# A nanobody against a polymerase nucleotidyl transferase domain protein

The starting design is a nanobody (VHH) that rests its CDR3 loop and neighboring framework against helices and a loop of its target, a polymerase nucleotidyl transferase domain-containing protein from Alphaproteobacteria.

Target sequence: MAETATSDLLEKVLDTLRRSQSDLRREGIVHAAVFGSVARRQERPDSDIDLLVDVDQQASTIDLLDIIRLERLLSRELGRPVELTVRDRLKPAFRAGVEREAVRAY

Starting binder: DVQLQASGGGSVQAGGSLRLSCVASQNILSMTEMGWYRQVPGSQRERVALIHGGKLEYAGSVEGRFTISRDNAKNSIYLQMNNLKPEDSAVYYCRAVLRFAYWGQGTQVTVSS

Folding the sequences together gives this model.
Amino acid sequence: MAETATSDLLEKVLDTLRRSQSDLRREGIVHAAVFGSVARRQERPDSDIDLLVDVDQQASTIDLLDIIRLERLLSRELGRPVELTVRDRLKPAFRAGVEREAVRAY
Amino acid sequence: DVQLQASGGGSVQAGGSLRLSCVASQNILSMTEMGWYRQVPGSQRERVALIHGGKLEYAGSVEGRFTISRDNAKNSIYLQMNNLKPEDSAVYYCRAVLRFAYWGQGTQVTVSS
Repeated sequence: MAETATSDLLEKVLDTLRRSQSDLRREGIVHAAVFGSVARRQERPDSDIDLLVDVDQQASTIDLLDIIRLERLLSRELGRPVELTVRDRLKPAFRAGVEREAVRAY
Repeated sequence: DVQLQASGGGSVQAGGSLRLSCVASQNILSMTEMGWYRQVPGSQRERVALIHGGKLEYAGSVEGRFTISRDNAKNSIYLQMNNLKPEDSAVYYCRAVLRFAYWGQGTQVTVSS
């Protein structure tokens, strides 16, 4: 059963992340996933896109300026605000919920 | 794709000087950021010097001793390292940002006491 590719936002975001995987890995982002309302397919037209990422702590120099740059770049590609959340910087109370709903791009 | 080729590493005695060079495969005027980083095995890579938006920034540990510069005609950036100390020993990497960040290969700097 093949259906024409839906233009839903979750699949668009996953596709964008997968196409950018080599570039994002060069930045030190070794895994990327979608969470929040987009992952639940409950987004409103003005919802942000929430991304959960893992960074390579040994080789990564990713800092706040890099995060802002990547958010702006991805926001332009996706047509709405993107928020990058680094997994290890989530408070433990939130981590389990975010991980439970996350949909991995890579 | 941006390719960066770093060179100029080597061994020096404390108090000595070295100059690192990094040649970019694309026009460095198009880069939003260029800089130098260093890493000691087992530690995180740290920012040493940065050119961003026309401004120069340095890590506190190297300020006054290191100078980042660029030569647009040679499509290169440099790191002049003066009054080197043993704690400056590391692998040094250049980095450039066009849309995404790109890294050069490391060049080893070893400063003996």

Numbering is sequential along each chain and follows no antibody scheme. In CDR3, F100 lies against target D23, E27, L70 and L73, while R95 forms a salt bridge with target D66. In the framework, Y37, R45 and W103 gather around target T61, and R47 pairs with target D63. All structures here, like all gains, losses and neutral effects, are computed estimates and not measurements.

## A101T

Binder A101, in CDR3, hydrogen bonds to target E27 through its backbone. Its replacement by threonine is predicted to strengthen binding and is carried forward.

T101 keeps that bond, adds a backbone bond to target R26 and offers its hydroxyl to E27. Binder Y102 also gains a hydrogen bond to R26. This richer network probably outweighs the loss of a salt bridge between binder R99 and target E77.

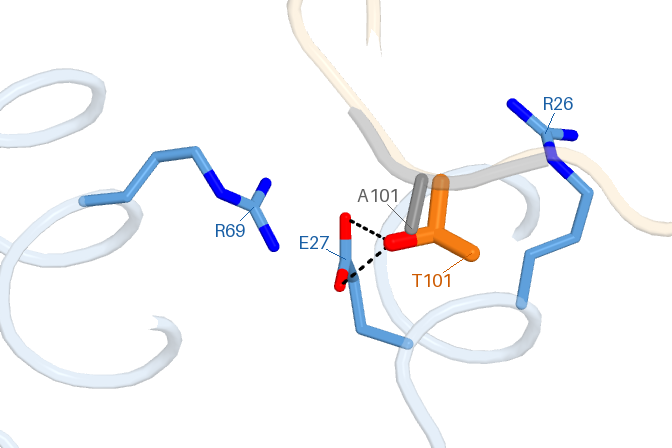
A101T, with the old side chain in gray, the new one in orange and target R26, E27 and R69 in blue. Here and below, any dashes link polar atoms that lie close in one sampled model; some don't hold up in repeat predictions, and the text doesn't count them.

## R95L/Y102W

Binder R95 pairs with target D66, though close to the like charge of target R69, and binder Y102 leans on and hydrogen bonds to target R26. The mutant heavily underperforms the best design so far in silico and is dropped.

No reliable binding mode emerges. Leucine cannot form a salt bridge and tryptophan lacks the hydroxyl, so either could be responsible.

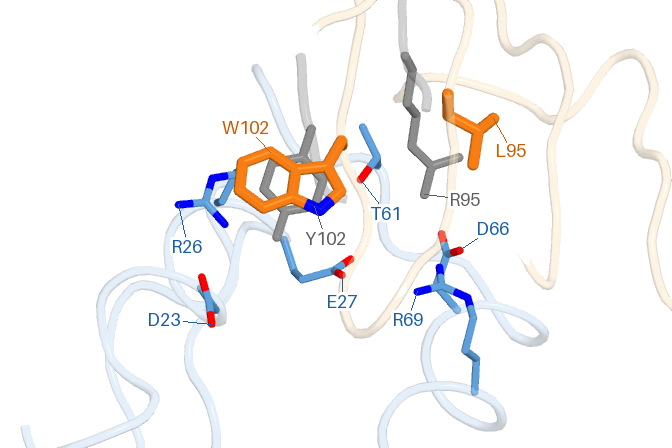
R95L/Y102W near target R26, D66 and R69.

## V97N/R99K/F100L/Y102W

Along CDR3, V97 touches target R69, R99 meets target R69 and L73, F100 covers the patch around target L70, and Y102 holds target R26. Together these replacements are predicted to weaken binding greatly, and none is kept.

The binder's placement becomes uncertain. Disrupted packing along the loop is plausible, but no single replacement can be blamed.

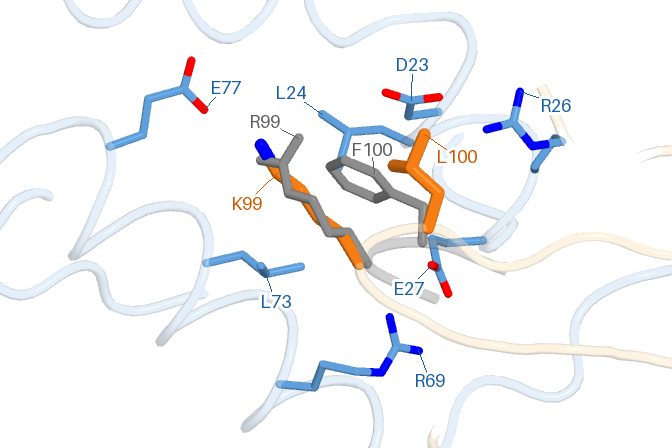
F100L and R99K laid onto the earlier pose, near target D23, E27, R69 and L73.

## R99G/T101D

Binder R99 lies against target L73 and bonds through its backbone to target R69, while binder T101 bonds to target R26 and E27. In silico this mutant underperforms by a wide margin and is set aside.

There is no dependable pose to inspect. Aspartate may repel E27, and glycine may loosen the loop while giving up the L73 contact.

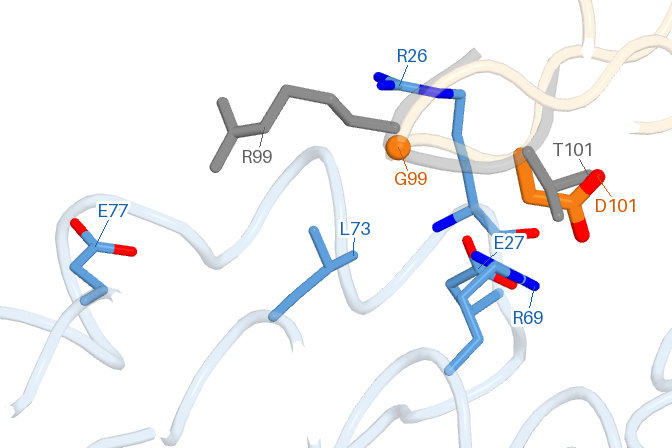
R99G/T101D laid onto the earlier pose, near target R26, E27, R69 and L73.

## R99Q/T101N

Neutral amides now replace binder R99, beside target L73, and binder T101, the partner of target E27. The pair is predicted to weaken binding sharply and is discarded.

The complex is poorly defined although no negative charge is added. Asparagine may fail to reproduce threonine's bonding geometry, but the glutamine could also contribute.

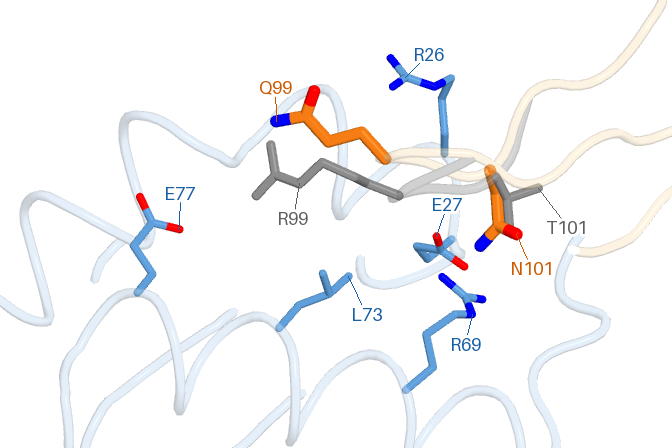
R99Q/T101N on the earlier pose, with target R26, E27, R69 and L73.

## R95N/F100L

Binder R95 supplies the salt bridge to target D66, and the ring of binder F100 spans target D23, E27, L70 and L73. The mutant underperforms severely in silico, so both original residues stay.

Modelling yields no trustworthy arrangement. The lost charge, the smaller packing surface or both may explain this.

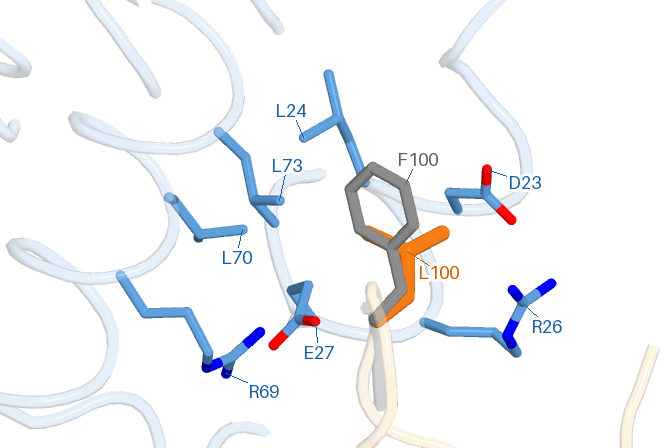
F100L laid onto the earlier pose, among target D23, E27, L70 and L73.

## R95N/F100H

Asparagine again replaces the binder's partner for target D66, while histidine replaces the phenyl ring beside target L70 and L73. This combination is predicted to weaken binding markedly and is not retained.

The pose is unresolved. A small polar ring may suit the leucines poorly, but its effect cannot be separated from that of R95N.

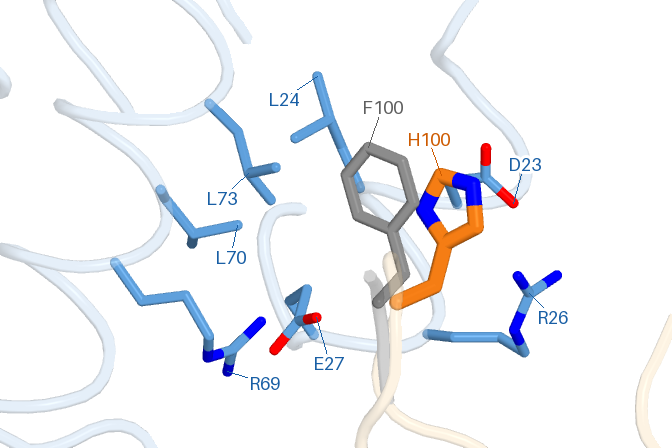
F100H on the earlier pose, among target D23, E27, L70 and L73.

## R95G/R99E

These replacements remove the binder arginines that meet target D66 and L73, respectively. The result falls far short of the best design so far in silico and is dropped.

No convincing complex is predicted. A more negative loop probably fits badly on a target surface carrying E27, D66 and E77.

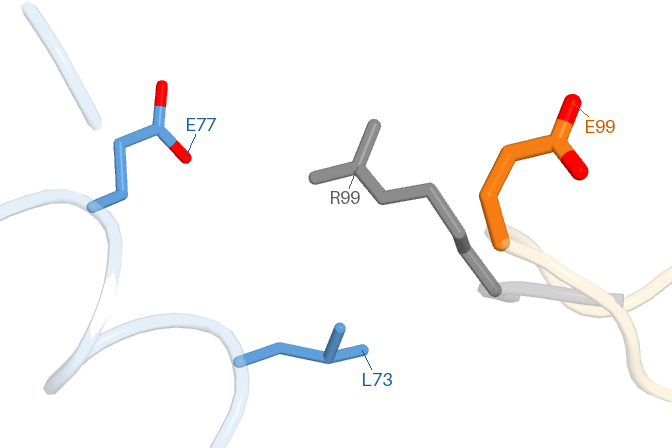
R99E laid onto the earlier pose, beside target L73 and E77.

## T32S/E33Q/L56I/F100Y

In the best design so far, T32 and E33 of CDR1 and L56 of CDR2 make no consistent target contact, while F100 rests on target D23, E27, L70 and L73. The mutant outperforms that design in silico, and all four replacements are kept.

Y100 covers the same residues, Q33 grazes target D66 and R69, and binder Q44 shifts its hydrogen bond from the backbone of target Q57 to that of S60. Removing a negative charge near D66 may help, though no replacement is isolated.

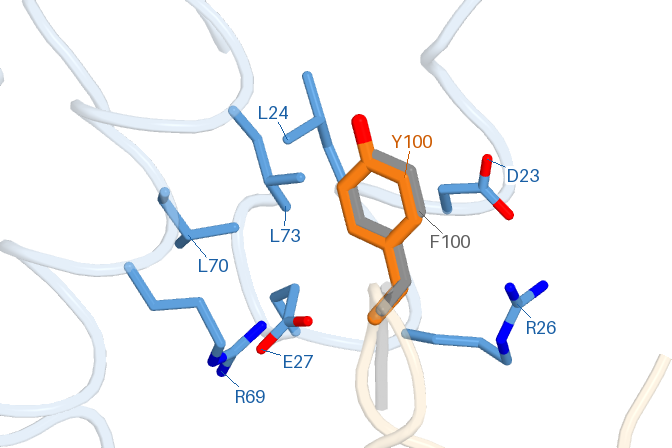
F100Y among target D23, E27, L70 and L73.

## L50F/Y100W

Binder L50, in CDR2, has no lasting contact with the target, whereas binder Y100 sits on target D23, E27, L70 and L73. Enlarging both is predicted to strengthen binding, making this the best design so far.

W100 keeps those contacts, reaches target S20 and L24, and hydrogen bonds to D23. An indole, broad and bearing an NH donor, seems suited to a patch of leucines and acids. F50 still makes no regular contact but could contribute indirectly.

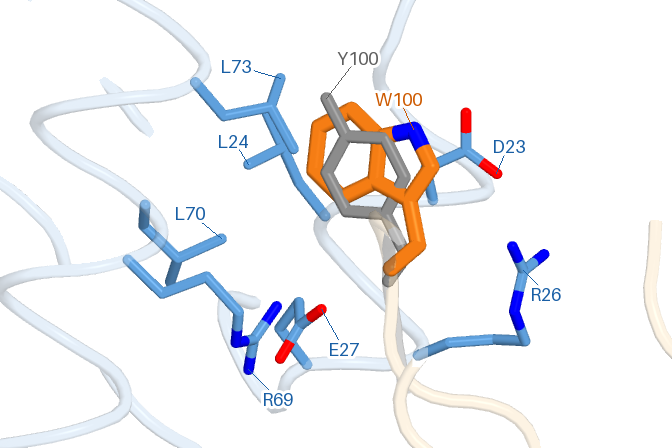
Y100W among target D23, L24, E27, L70 and L73.

## H52Y

Binder H52, in CDR2, rests against target L65. Tyrosine leaves predicted binding about unchanged, so histidine stays.

Y52 touches the same leucine, suggesting that either ring suffices. Binder Q44 loses its bond to the backbone of target S60, with no evident net cost.

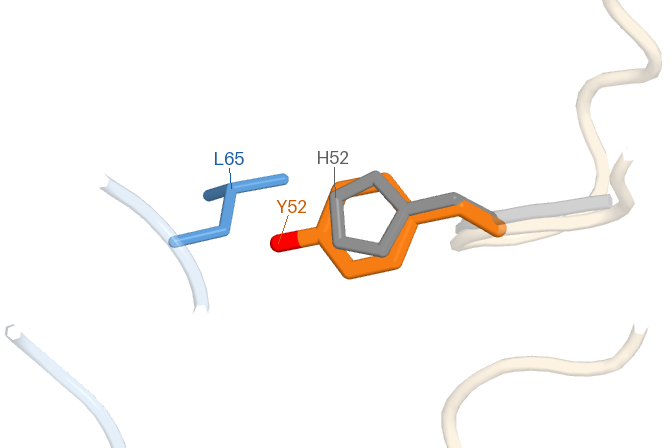
H52Y beside target L65.

## R95F/T101A

Binder R95 pairs with target D66, and binder T101 now hydrogen bonds to target R26, E27 and R69. Nonpolar residues at both positions are predicted to weaken binding drastically and are not kept.

The binder finds no clear placement. Since the starting design docks with A101, losing the arginine is the likelier cause.

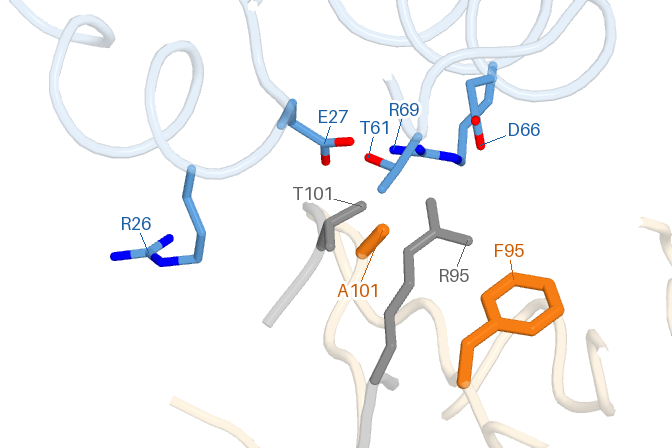
R95F/T101A near target R26, E27, D66 and R69.

## R99T/Y102F

Binder R99 contacts target R69 and L73, and binder Y102 lies along target R26. In silico the mutant performs on a par with the best design so far, which stays in place.

T99 preserves the backbone bond to R69 and the L73 contact, and F102 still meets R26. Apparently neither the charge at 99 nor the hydroxyl at 102 is essential, which casts suspicion on the T101 replacements in R99G/T101D and R99Q/T101N.

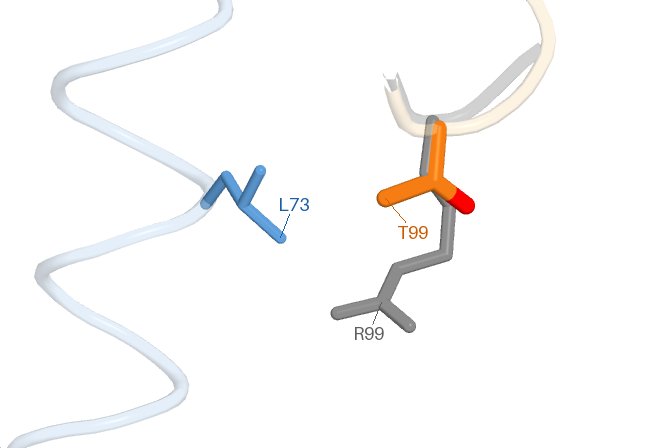
R99T beside target L73.

## R95T/R99Y

Threonine replaces the binder arginine facing target D66, and tyrosine the one lying on target L73. This mutant underperforms badly in silico and is discarded.

Its contacts cannot be assigned with confidence. Because position 99 can do without its charge, the missing D66 salt bridge is the stronger suspect, though tyrosine's bulk may also matter.

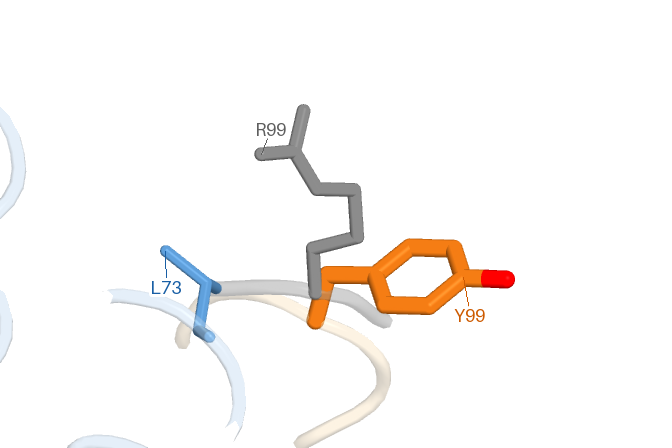
R99Y beside target L73.

## R95L

Here binder R95, bridged to target D66 and close to target R69, is replaced alone. Leucine is predicted to weaken binding greatly, so arginine stays.

This single change is enough to leave the pose undetermined. Pairing with D66 appears to be worth much more than any relief from repulsion by R69, consistent with every earlier R95 mutant.

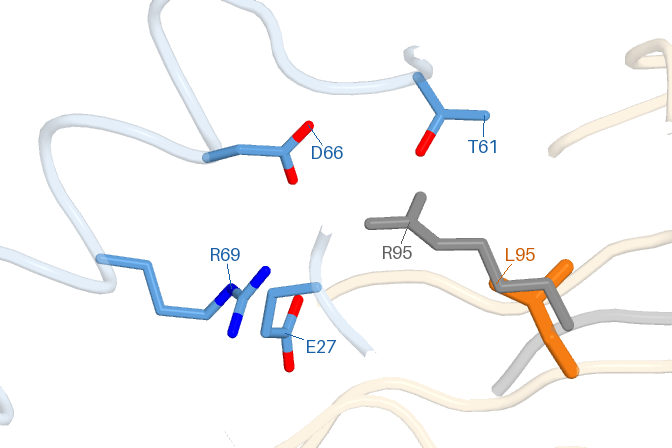
R95L near target E27, T61, D66 and R69.

## V97T/W100F

Binder V97 presses against target R69, and binder W100 fills the patch around target D23 and L70. The mutant substantially underperforms in silico and is set aside.

No stable arrangement is predicted. Phenylalanine gives up the indole's reach and hydrogen bond, yet earlier designs dock with it, so a polar group at 97 may account for much of the loss.

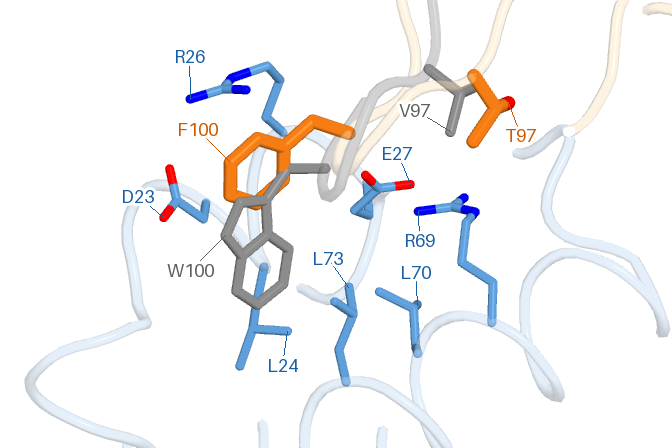
V97T/W100F among target D23, E27, R69, L70 and L73.

## L98P/R99K

In CDR3, L98 makes no persistent target contact, while R99 touches target L73 and bonds through its backbone to target R69. The pair is predicted to strengthen binding and is carried forward.

K99 repeats arginine's contacts and P98 gains none, so contacts do not explain the improvement. Proline might stiffen the loop in its bound shape, but neither replacement is tested alone.

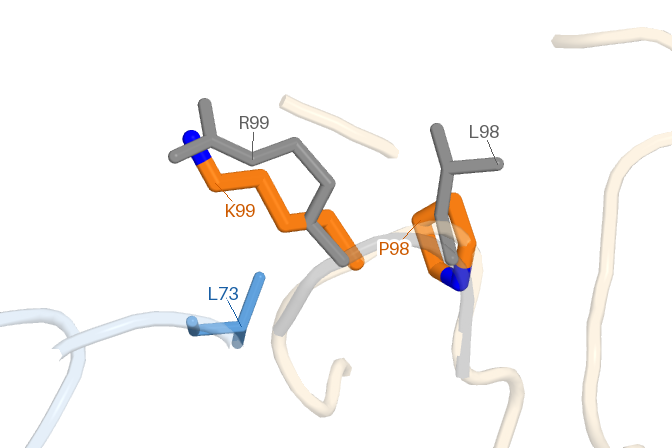
L98P/R99K beside target L73.

## Y102S

Binder Y102 both lies against target R26 and hydrogen bonds to it. With serine there, the design underperforms steeply in silico, and tyrosine is retained.

The binding mode becomes uncertain. Serine offers a hydroxyl without a ring, whereas the tolerated phenylalanine offers the reverse, so aromatic contact with R26 is probably what matters.

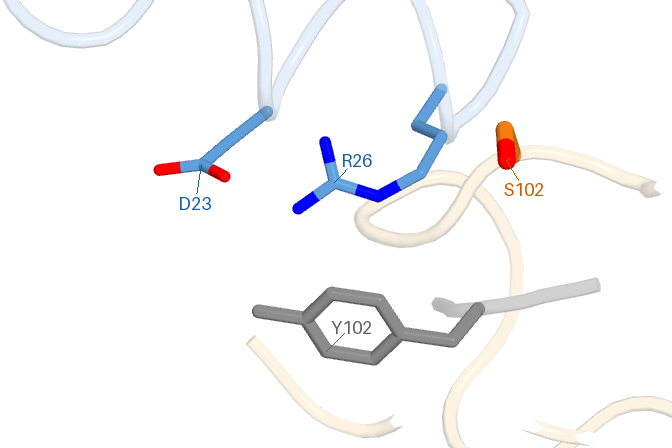
Y102S laid onto the earlier pose, near target D23 and R26.

## The final design and what the target favors

The best design overall is the L98P/R99K mutant, which differs from the start by T32S/E33Q/L50F/L56I/L98P/R99K/F100W/A101T. It far outperforms the starting design in silico, with a confidently predicted interface.

Final binder: DVQLQASGGGSVQAGGSLRLSCVASQNILSMSQMGWYRQVPGSQRERVAFIHGGKIEYAGSVEGRFTISRDNAKNSIYLQMNNLKPEDSAVYYCRAVPKWTYWGQGTQVTVSS

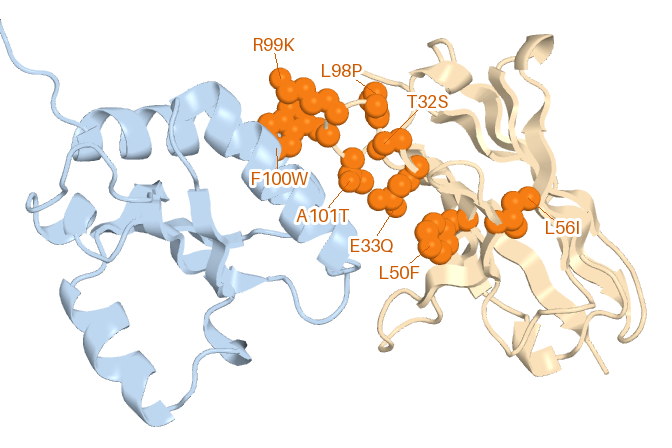
The final complex, with the target in pale blue, the binder in pale orange and side chains that differ from the start as orange spheres.

The predictions favor a binder anchored by CDR3. They call for arginine at 95 to pair with target D66, and a large aromatic at 100, preferably tryptophan, to cover target L24, L70 and L73 and bond to D23. Threonine at 101 suits target E27, and tyrosine or phenylalanine at 102 suits target R26. Valine at 97 seems worth keeping against target R69, although it is never replaced alone.

Binder position 99 is more permissive, since arginine, lysine and threonine all maintain its contacts, and the favored design pairs lysine with proline at 98. Position 52 accepts histidine or tyrosine against target L65. The framework supports the loop through Y37, R45 and W103 around target T61 and through R47 at target D63, though none of these is varied.

The clearest predicted liabilities are removing binder R95 and stripping the ring from 102. On the weaker evidence of combined replacements, the predictions also disfavor polar residues at 97, leucine or histidine at 100, and aspartate or asparagine at 101.